The target was a TrkA family potassium uptake protein from Coriobacteriia, possibly a single domain of it.

Target sequence: MGFVKTRRALVVGCGEFGLAVADRLSSAGCSVVAIDKNPAAFNGLTASFGGETVVGDGADVSVLEECEIGLASYFVACTSRDSVNYFIARVASEVYGVEHTFARLEDADLIDMLEDGTVEPICPHALCLEAFCRIANMG

Starting minibinder sequence: KIEKILDIAKQFFIFALVSGDMSYEEIKRRLKNLVGNDKELQKELDKIFEELEEIFKKYRRFIRRKKDQ

Backbone model:
């Protein structure tokens, strides 16, 4: 009896990473809302995706409110723009109190600007390099 | 709450300036959208915009010199 309450998750930005995150959260039992300006972005969702799709500018706080961000347990900002991801993840965490917030950052140099763990940075370049170093060094 | 929004405004501006992927006009638009019609927040945000414009002037001259290297 581990799942009495369905957790709400918002995923903003439905490129390859965003779609994978949305599918995984849906498979884990979250009530997922996938948000993208471009309706064609949702074509990559698998048939097993059980969440909602919303066409809109997820960097617009009014769109996030229409998606009931205040009820969300998870917020994942994974658009192609680091500043958008930083902004909306900070808003989700600090204004709406979302417990688990993530921002995808393309530029690893920006990771240090996310202090104190209010928003969890996800930087593919840094993570991939870290994995390479571990594997190659055998250390 | 007001303190959190003002902190977001300042840190977001700095982040966007360093990142270079968002215009000043878009930054202002996103922040105005965040505060909505709250008159007290609008006044505080206007003060921040004035402060940020002075910082922007200094950084524009500084950034121009670095890019000329």
């Amino acid at each position: 009896m581990g799942f009495v309450k369905t957790r709400r998750a918002l995923v903003v930005g439905c490129g390859e990473f965003g779609l994978a995150v949305a599918d995984r959260l849906s498979s884990a039992g979250c009530s997922v809302v996938a948000i993208d300006k471009n309706p064609a972005a949702f074509n990559g969702l698998t048939a097993s995706f059980g969440g909602e799709t919303v066409v809109g500018d997820g960097a617009d706080v009014s769109v996030l409110e229409e998606c009931e961000i205040g009820l969300a347990s998870y917020f994942v900002a994974c658009t192609s723009r680091d500043s958008v991801n930083y902004f909306i993840a900070r808003v989700a965490s600090e204004v709406y109190g979302v417990e688990h917030t993530f921002a995808r950052l393309e530029d690893a140099d920006l990771i240090d600007m996310l202090e104190d763990g209010t928003v969890e940075p996800i930087c593919p370049h840094a993570l991939c390099l870290e994995a390479f170093c571990r594997i190659a060094n055998m250390g | 709450k007001i303190e959190k929004i003002l902190d977001i405004a300042k840190q977001f501006f700095i982040f966007a300036l360093v990142s270079g992927d968002m215009s000043y006009e878009e930054i202002k638009r996103r922040l105005k959208n965040l505060v909505g019609n709250d008159k007290e927040l609008q006044k505080e945000l206007d003060k921040i915009f004035e402060e940020l414009e002075e910082i922007f002037k200094k950084y524009r001259r500084f950034i121009r010199r670095k890019k000329d290297q």

All structures and binding outcomes described here were computed, and none was measured.

## Round 1

F15H, V18A and E26V were combined. The binder's Phe15 had packed against target Asp82, Ser83, Tyr86, Leu110 and Met113, Val18 against Leu110 and Met113, and Glu26 had paired with Arg81. With the starting design as the baseline, predicted affinity fell sharply. No reliable complex emerged, possibly because hydrophobic packing and a salt bridge were sacrificed together.

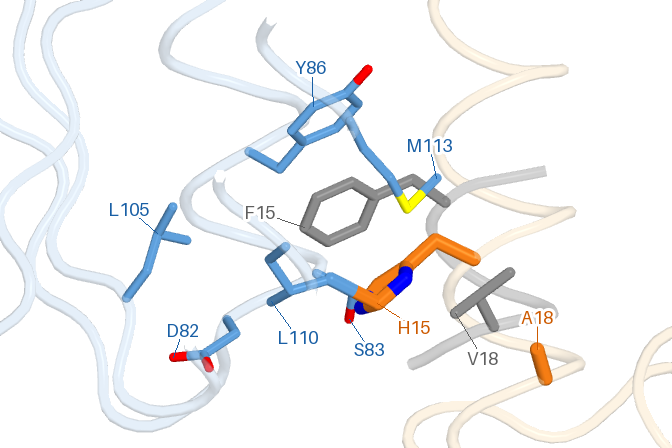
F15H and V18A near target Tyr86, Leu110 and Met113, with old side chains gray, new ones orange and target residues blue. Here and below, any dashes link polar atoms that lie close in one sampled model; some don't hold up in repeat predictions, and the text doesn't count them.

## Round 2

F12Y added a hydroxyl to a first-helix ring that lay against target Ser83, Tyr86 and Phe87. The complex was predicted to form far less readily, and its arrangement was uncertain. The site may lack room for the hydroxyl, or a partner for it.

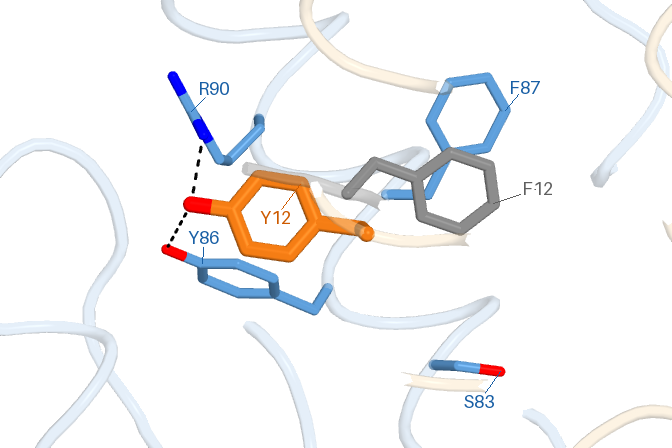
F12Y with target Ser83, Tyr86, Phe87 and Arg90.

## Round 3

F12M was joined by R30Y and L31F in the second helix. Besides Phe12, all three positions lying near target Phe87, this replaced Leu31, which only grazed that ring, and Arg30, which packed on it, paired with Asp57 and hydrogen-bonded to the Ala59 backbone. In silico, affinity declined steeply. Without a dependable model, the loss could not be assigned to one change.

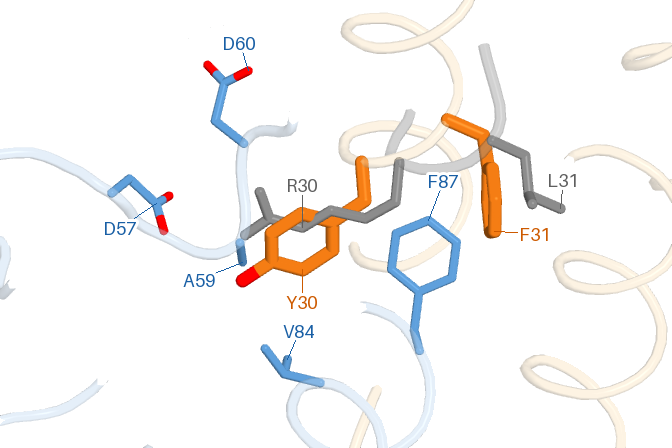
R30Y and L31F with target Asp57, Ala59 and Phe87.

## Round 4

Q11K replaced a first-helix glutamine that made only marginal contact with target Tyr86 and Arg90. The variant was computed to bind better and became the best design so far. The contacts did not explain this: Lys11 sat near the like-charged Arg90, while the binder's Asp7 lost its salt bridge to Arg90 and Ser19 its hydrogen bond to Ser83.

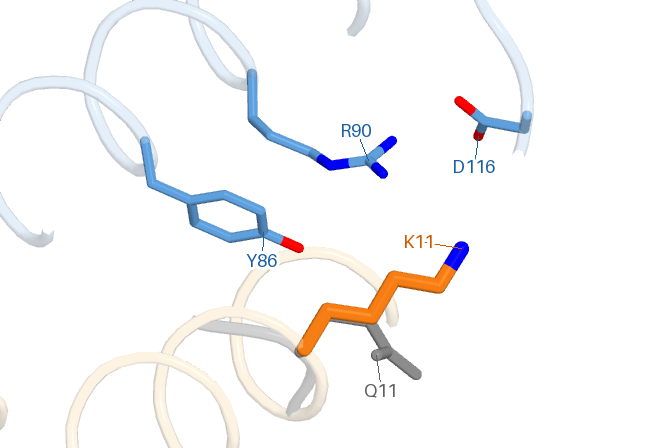
Q11K with target Tyr86, Arg90 and Asp116.

## Round 5

I8L, F12Y and F49L were applied to the Q11K design. Ile8 had rested on target Phe87, Val91 and Glu94, Phe12 occupied its usual site, and Phe49, in the third helix, had no persistent target contact. The set was predicted to make the binder much less potent. Leu8 lay on Arg90 and Val91, Tyr12 kept only Phe87, and the binder's Asn33 lost a hydrogen bond to Asp60. Given round 2, the tyrosine was the likeliest cause.

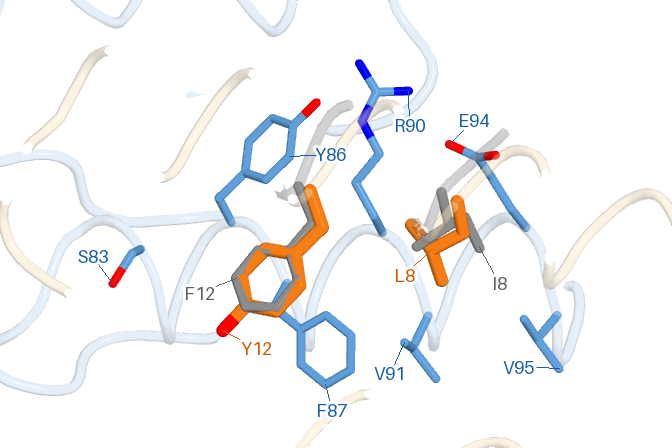
I8L and F12Y with target Tyr86, Phe87, Arg90 and Val91.

## Round 6

A16V enlarged a first-helix residue that just brushed target Ser83. Binding was predicted to stay about the same, and the change was not kept. Val16 remained peripheral, and new packing between the binder's Leu34 and target Val61 brought no evident benefit.

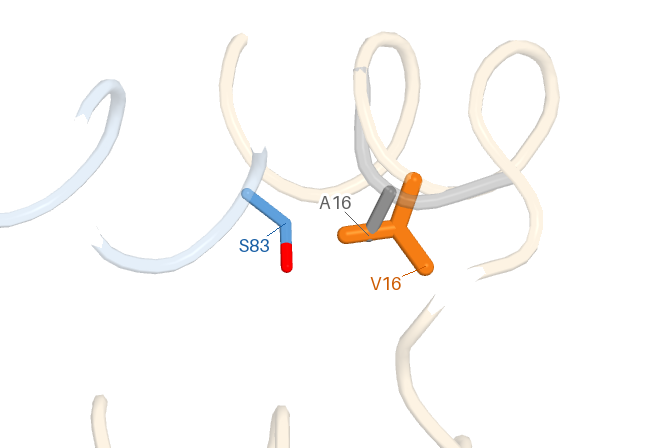
A16V with target Ser83.

## Round 7

F12I, D21S and N33H came together. The binder's Phe12 had packed against target Ser83, Tyr86 and Phe87, and Asn33 had bonded to Asp60. Asp21, in the loop after the first helix, had hydrogen-bonded to Arg81, the Asp82 and Ser83 backbone, and the Ser83 side chain. Predicted affinity dropped far below that of the best design so far, with no trustworthy pose. Serine probably could not reproduce the carboxylate's network, although either other change could have contributed.

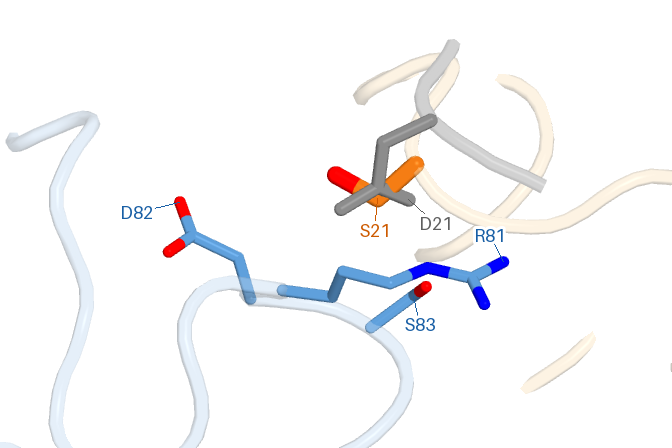
D21S with target Arg81, Asp82 and Ser83.

## Round 8

I8M, F12I and F15L altered the face of the first helix that covered target Ser83, Tyr86, Phe87, Val91, Leu110 and Met113. The complex was expected to form much less readily, and the binder could not be placed with confidence. All three replacements were hydrophobic, suggesting that shape or aromatic character also mattered.

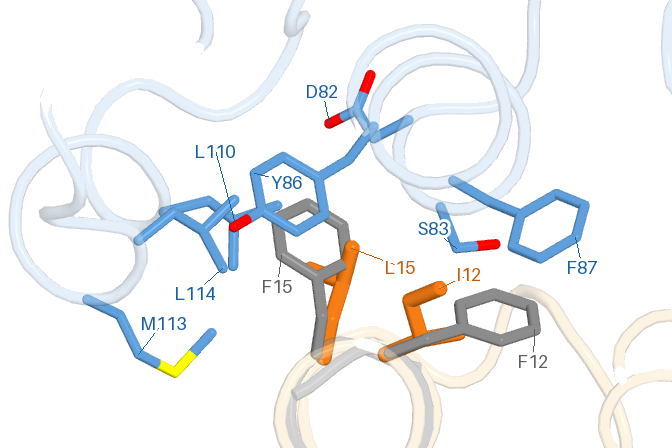
F12I and F15L with target Tyr86, Phe87, Leu110 and Met113.

## Round 9

I8L, R30H and I63V were combined. Ile8 had packed on target Phe87, Val91 and Glu94, while third-helix Ile63 had no lasting target contact. Arg30 had engaged Asp57, Ala59 and Phe87 but lay near the positive Arg81. In silico, affinity improved, and all three changes were carried forward.

Leu8 packed on Phe87, Arg90 and Val91, His30 retained only Phe87, and Val63 stayed off the interface. The binder's Phe15 also reached Leu105, and in this design Lys11 paired with Asp116. Better packing or relief of repulsion from Arg81 may have outweighed the lost Asp57 salt bridge, but no change was isolated.

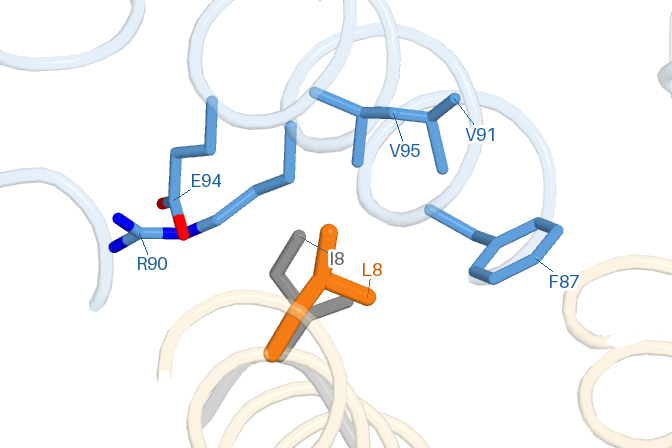
I8L with target Phe87, Arg90, Val91 and Glu94.

## Round 10

M22K replaced a loop methionine that lay on target Ser83 and Val84. The binder was computed to be much worse than the round 9 design, and no credible complex was obtained. A positive charge was probably ill suited to a spot against Val84 and near Arg81.

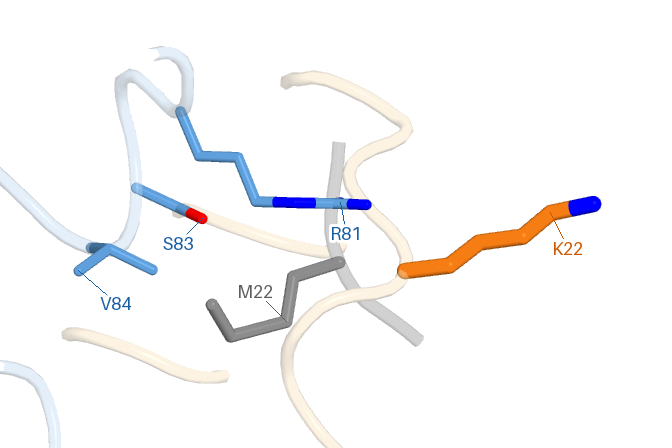
M22K with target Arg81, Ser83 and Val84.

## Round 11

F12W enlarged the ring that contacted target Ser83, Tyr86 and Phe87. The change was predicted to leave the binder far less potent. Trp12 kept Phe87 and hydrogen-bonded to the Ser83 backbone, but lost Tyr86. The binder's Lys1 and Ile5 gained contacts, while Leu8 left Phe87 and Lys11 left Asp116, suggesting that the bulkier ring displaced the helix.

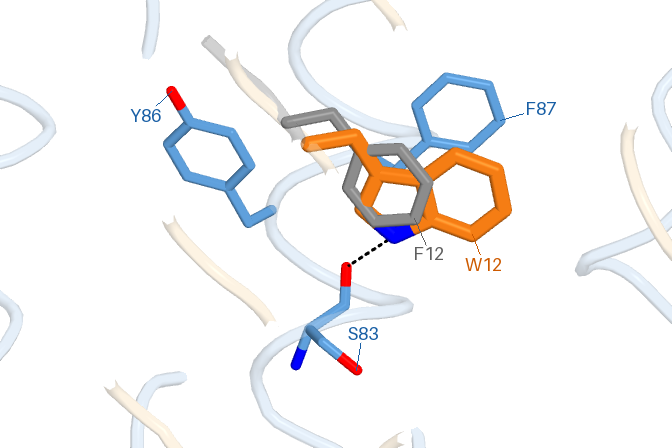
F12W with target Ser83, Tyr86 and Phe87.

## Round 12

S19A removed the hydroxyl from a first-helix residue touching target Leu110. The variant was expected to bind much as before and was not adopted. Ala19 preserved the contact, and the hydroxyl, no longer bonded to Ser83, was apparently dispensable.

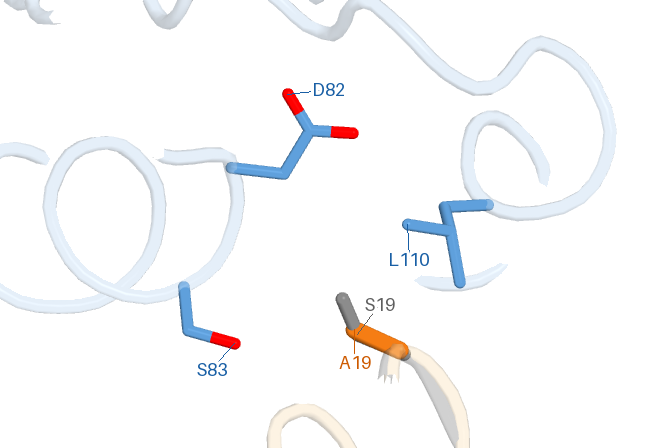
S19A with target Asp82, Ser83 and Leu110.

## Round 13

D46E lengthened a third-helix side chain that had no regular contact with the target. Predicted affinity stayed near that of the best design so far, which was retained. Glu46 kept the same charge and likewise remained off the interface.

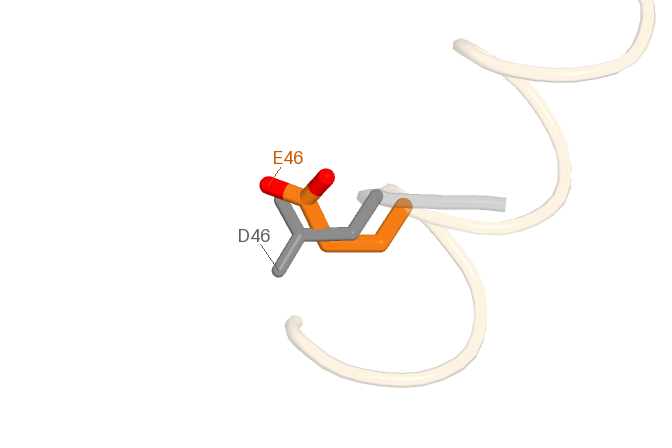
D46E, with no target residue close enough to be drawn.

## Round 14

K10V, F12Y and F56Y were made together. Of the original binder residues, only Phe12 consistently touched the target, at Ser83, Tyr86 and Phe87. The complex was predicted to form far less readily, and its geometry was unresolved. F12Y could have sufficed, as in round 2, so little was learned about the other two changes.

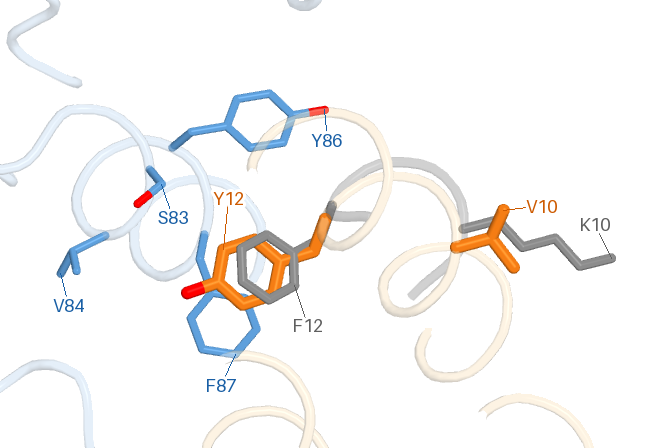
K10V and F12Y with target Ser83, Tyr86 and Phe87.

## Round 15

F12M alone put a flexible chain in place of the ring against target Ser83, Tyr86 and Phe87. In silico, affinity declined greatly. Met12 kept Tyr86 and Phe87 but lost Ser83. The binder's Lys11 gained a salt bridge to Glu94, but Leu8 and Leu34 left Phe87, and Phe15 left Leu105. The phenyl ring's shape therefore seemed to hold the neighboring contacts in register.

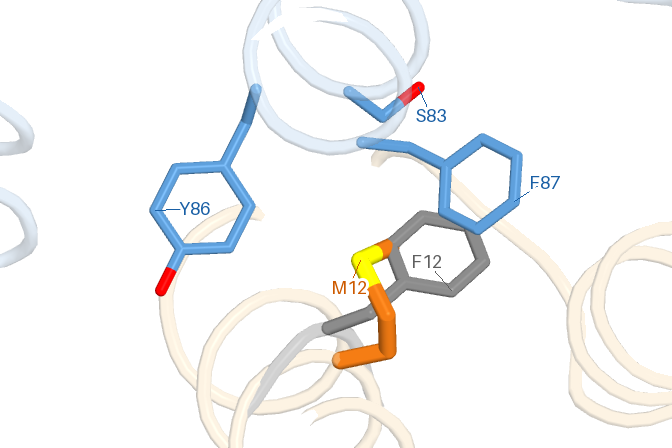
F12M with target Ser83, Tyr86 and Phe87.

## Round 16

D7Y, F12L and D21Q were combined. The binder's Asp7 had sat near the like-charged target Glu94, Phe12 against Ser83, Tyr86 and Phe87, and Asp21 along Arg81 to Ser83. The variant was computed to be much worse, with no convincing pose. Any relief of repulsion was probably outweighed by losing the ring, the loop carboxylate or both.

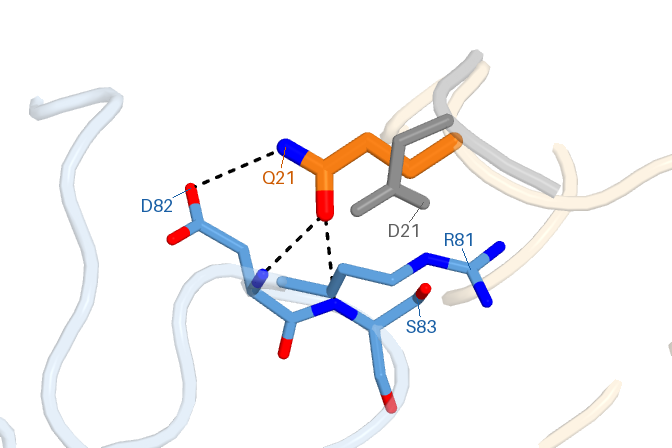
D21Q with target Arg81, Asp82 and Ser83.

## Final design

The best design overall was that of round 9, carrying I8L, Q11K, R30H and I63V. Its interface was modelled with confidence, and its predicted binding far exceeded that of the start.

Final sequence: KIEKILDLAKKFFIFALVSGDMSYEEIKRHLKNLVGNDKELQKELDKIFEELEEIFKKYRRFVRRKKDQ

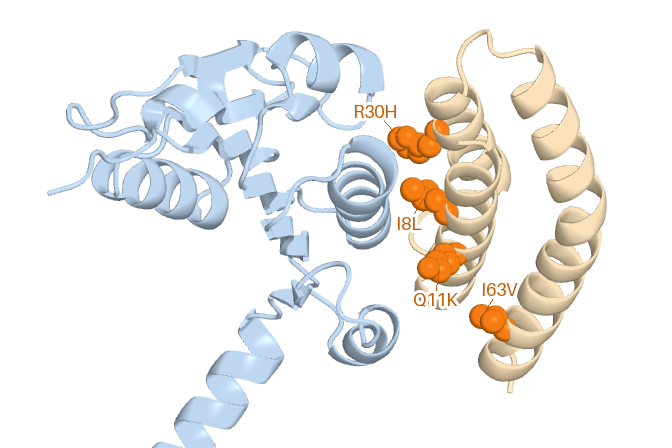
The final complex, with the target pale blue, the binder pale orange and side chains that differ from the start as orange spheres.

The predictions favored a closely fitted hydrophobic face on the target helix running from Asp82 to Val95. Binder position 12 needed phenylalanine: tyrosine, tryptophan and methionine were each strongly disfavored alone, as was every combination containing isoleucine or leucine there. Around it, Leu8, His30 and Leu34 covered target Phe87, while Phe15 and Val18 covered Leu110 and Met113. In the binder's loop, Asp21 hydrogen-bonded to the target's Arg81 to Ser83 segment, and methionine was strongly preferred to lysine at position 22. Phe15, Val18, Asp21 and the Glu26 salt bridge to Arg81 appeared worth preserving, although they were altered only in combinations.

Lysine was favored over glutamine at binder position 11, possibly for its reach to target Asp116, while positions 16, 19 and 46 tolerated conservative changes. The predictions argued chiefly against reshaping Phe12 or placing a positive charge against target Val84, and new contacts elsewhere did not make up for disturbed packing around Phe87.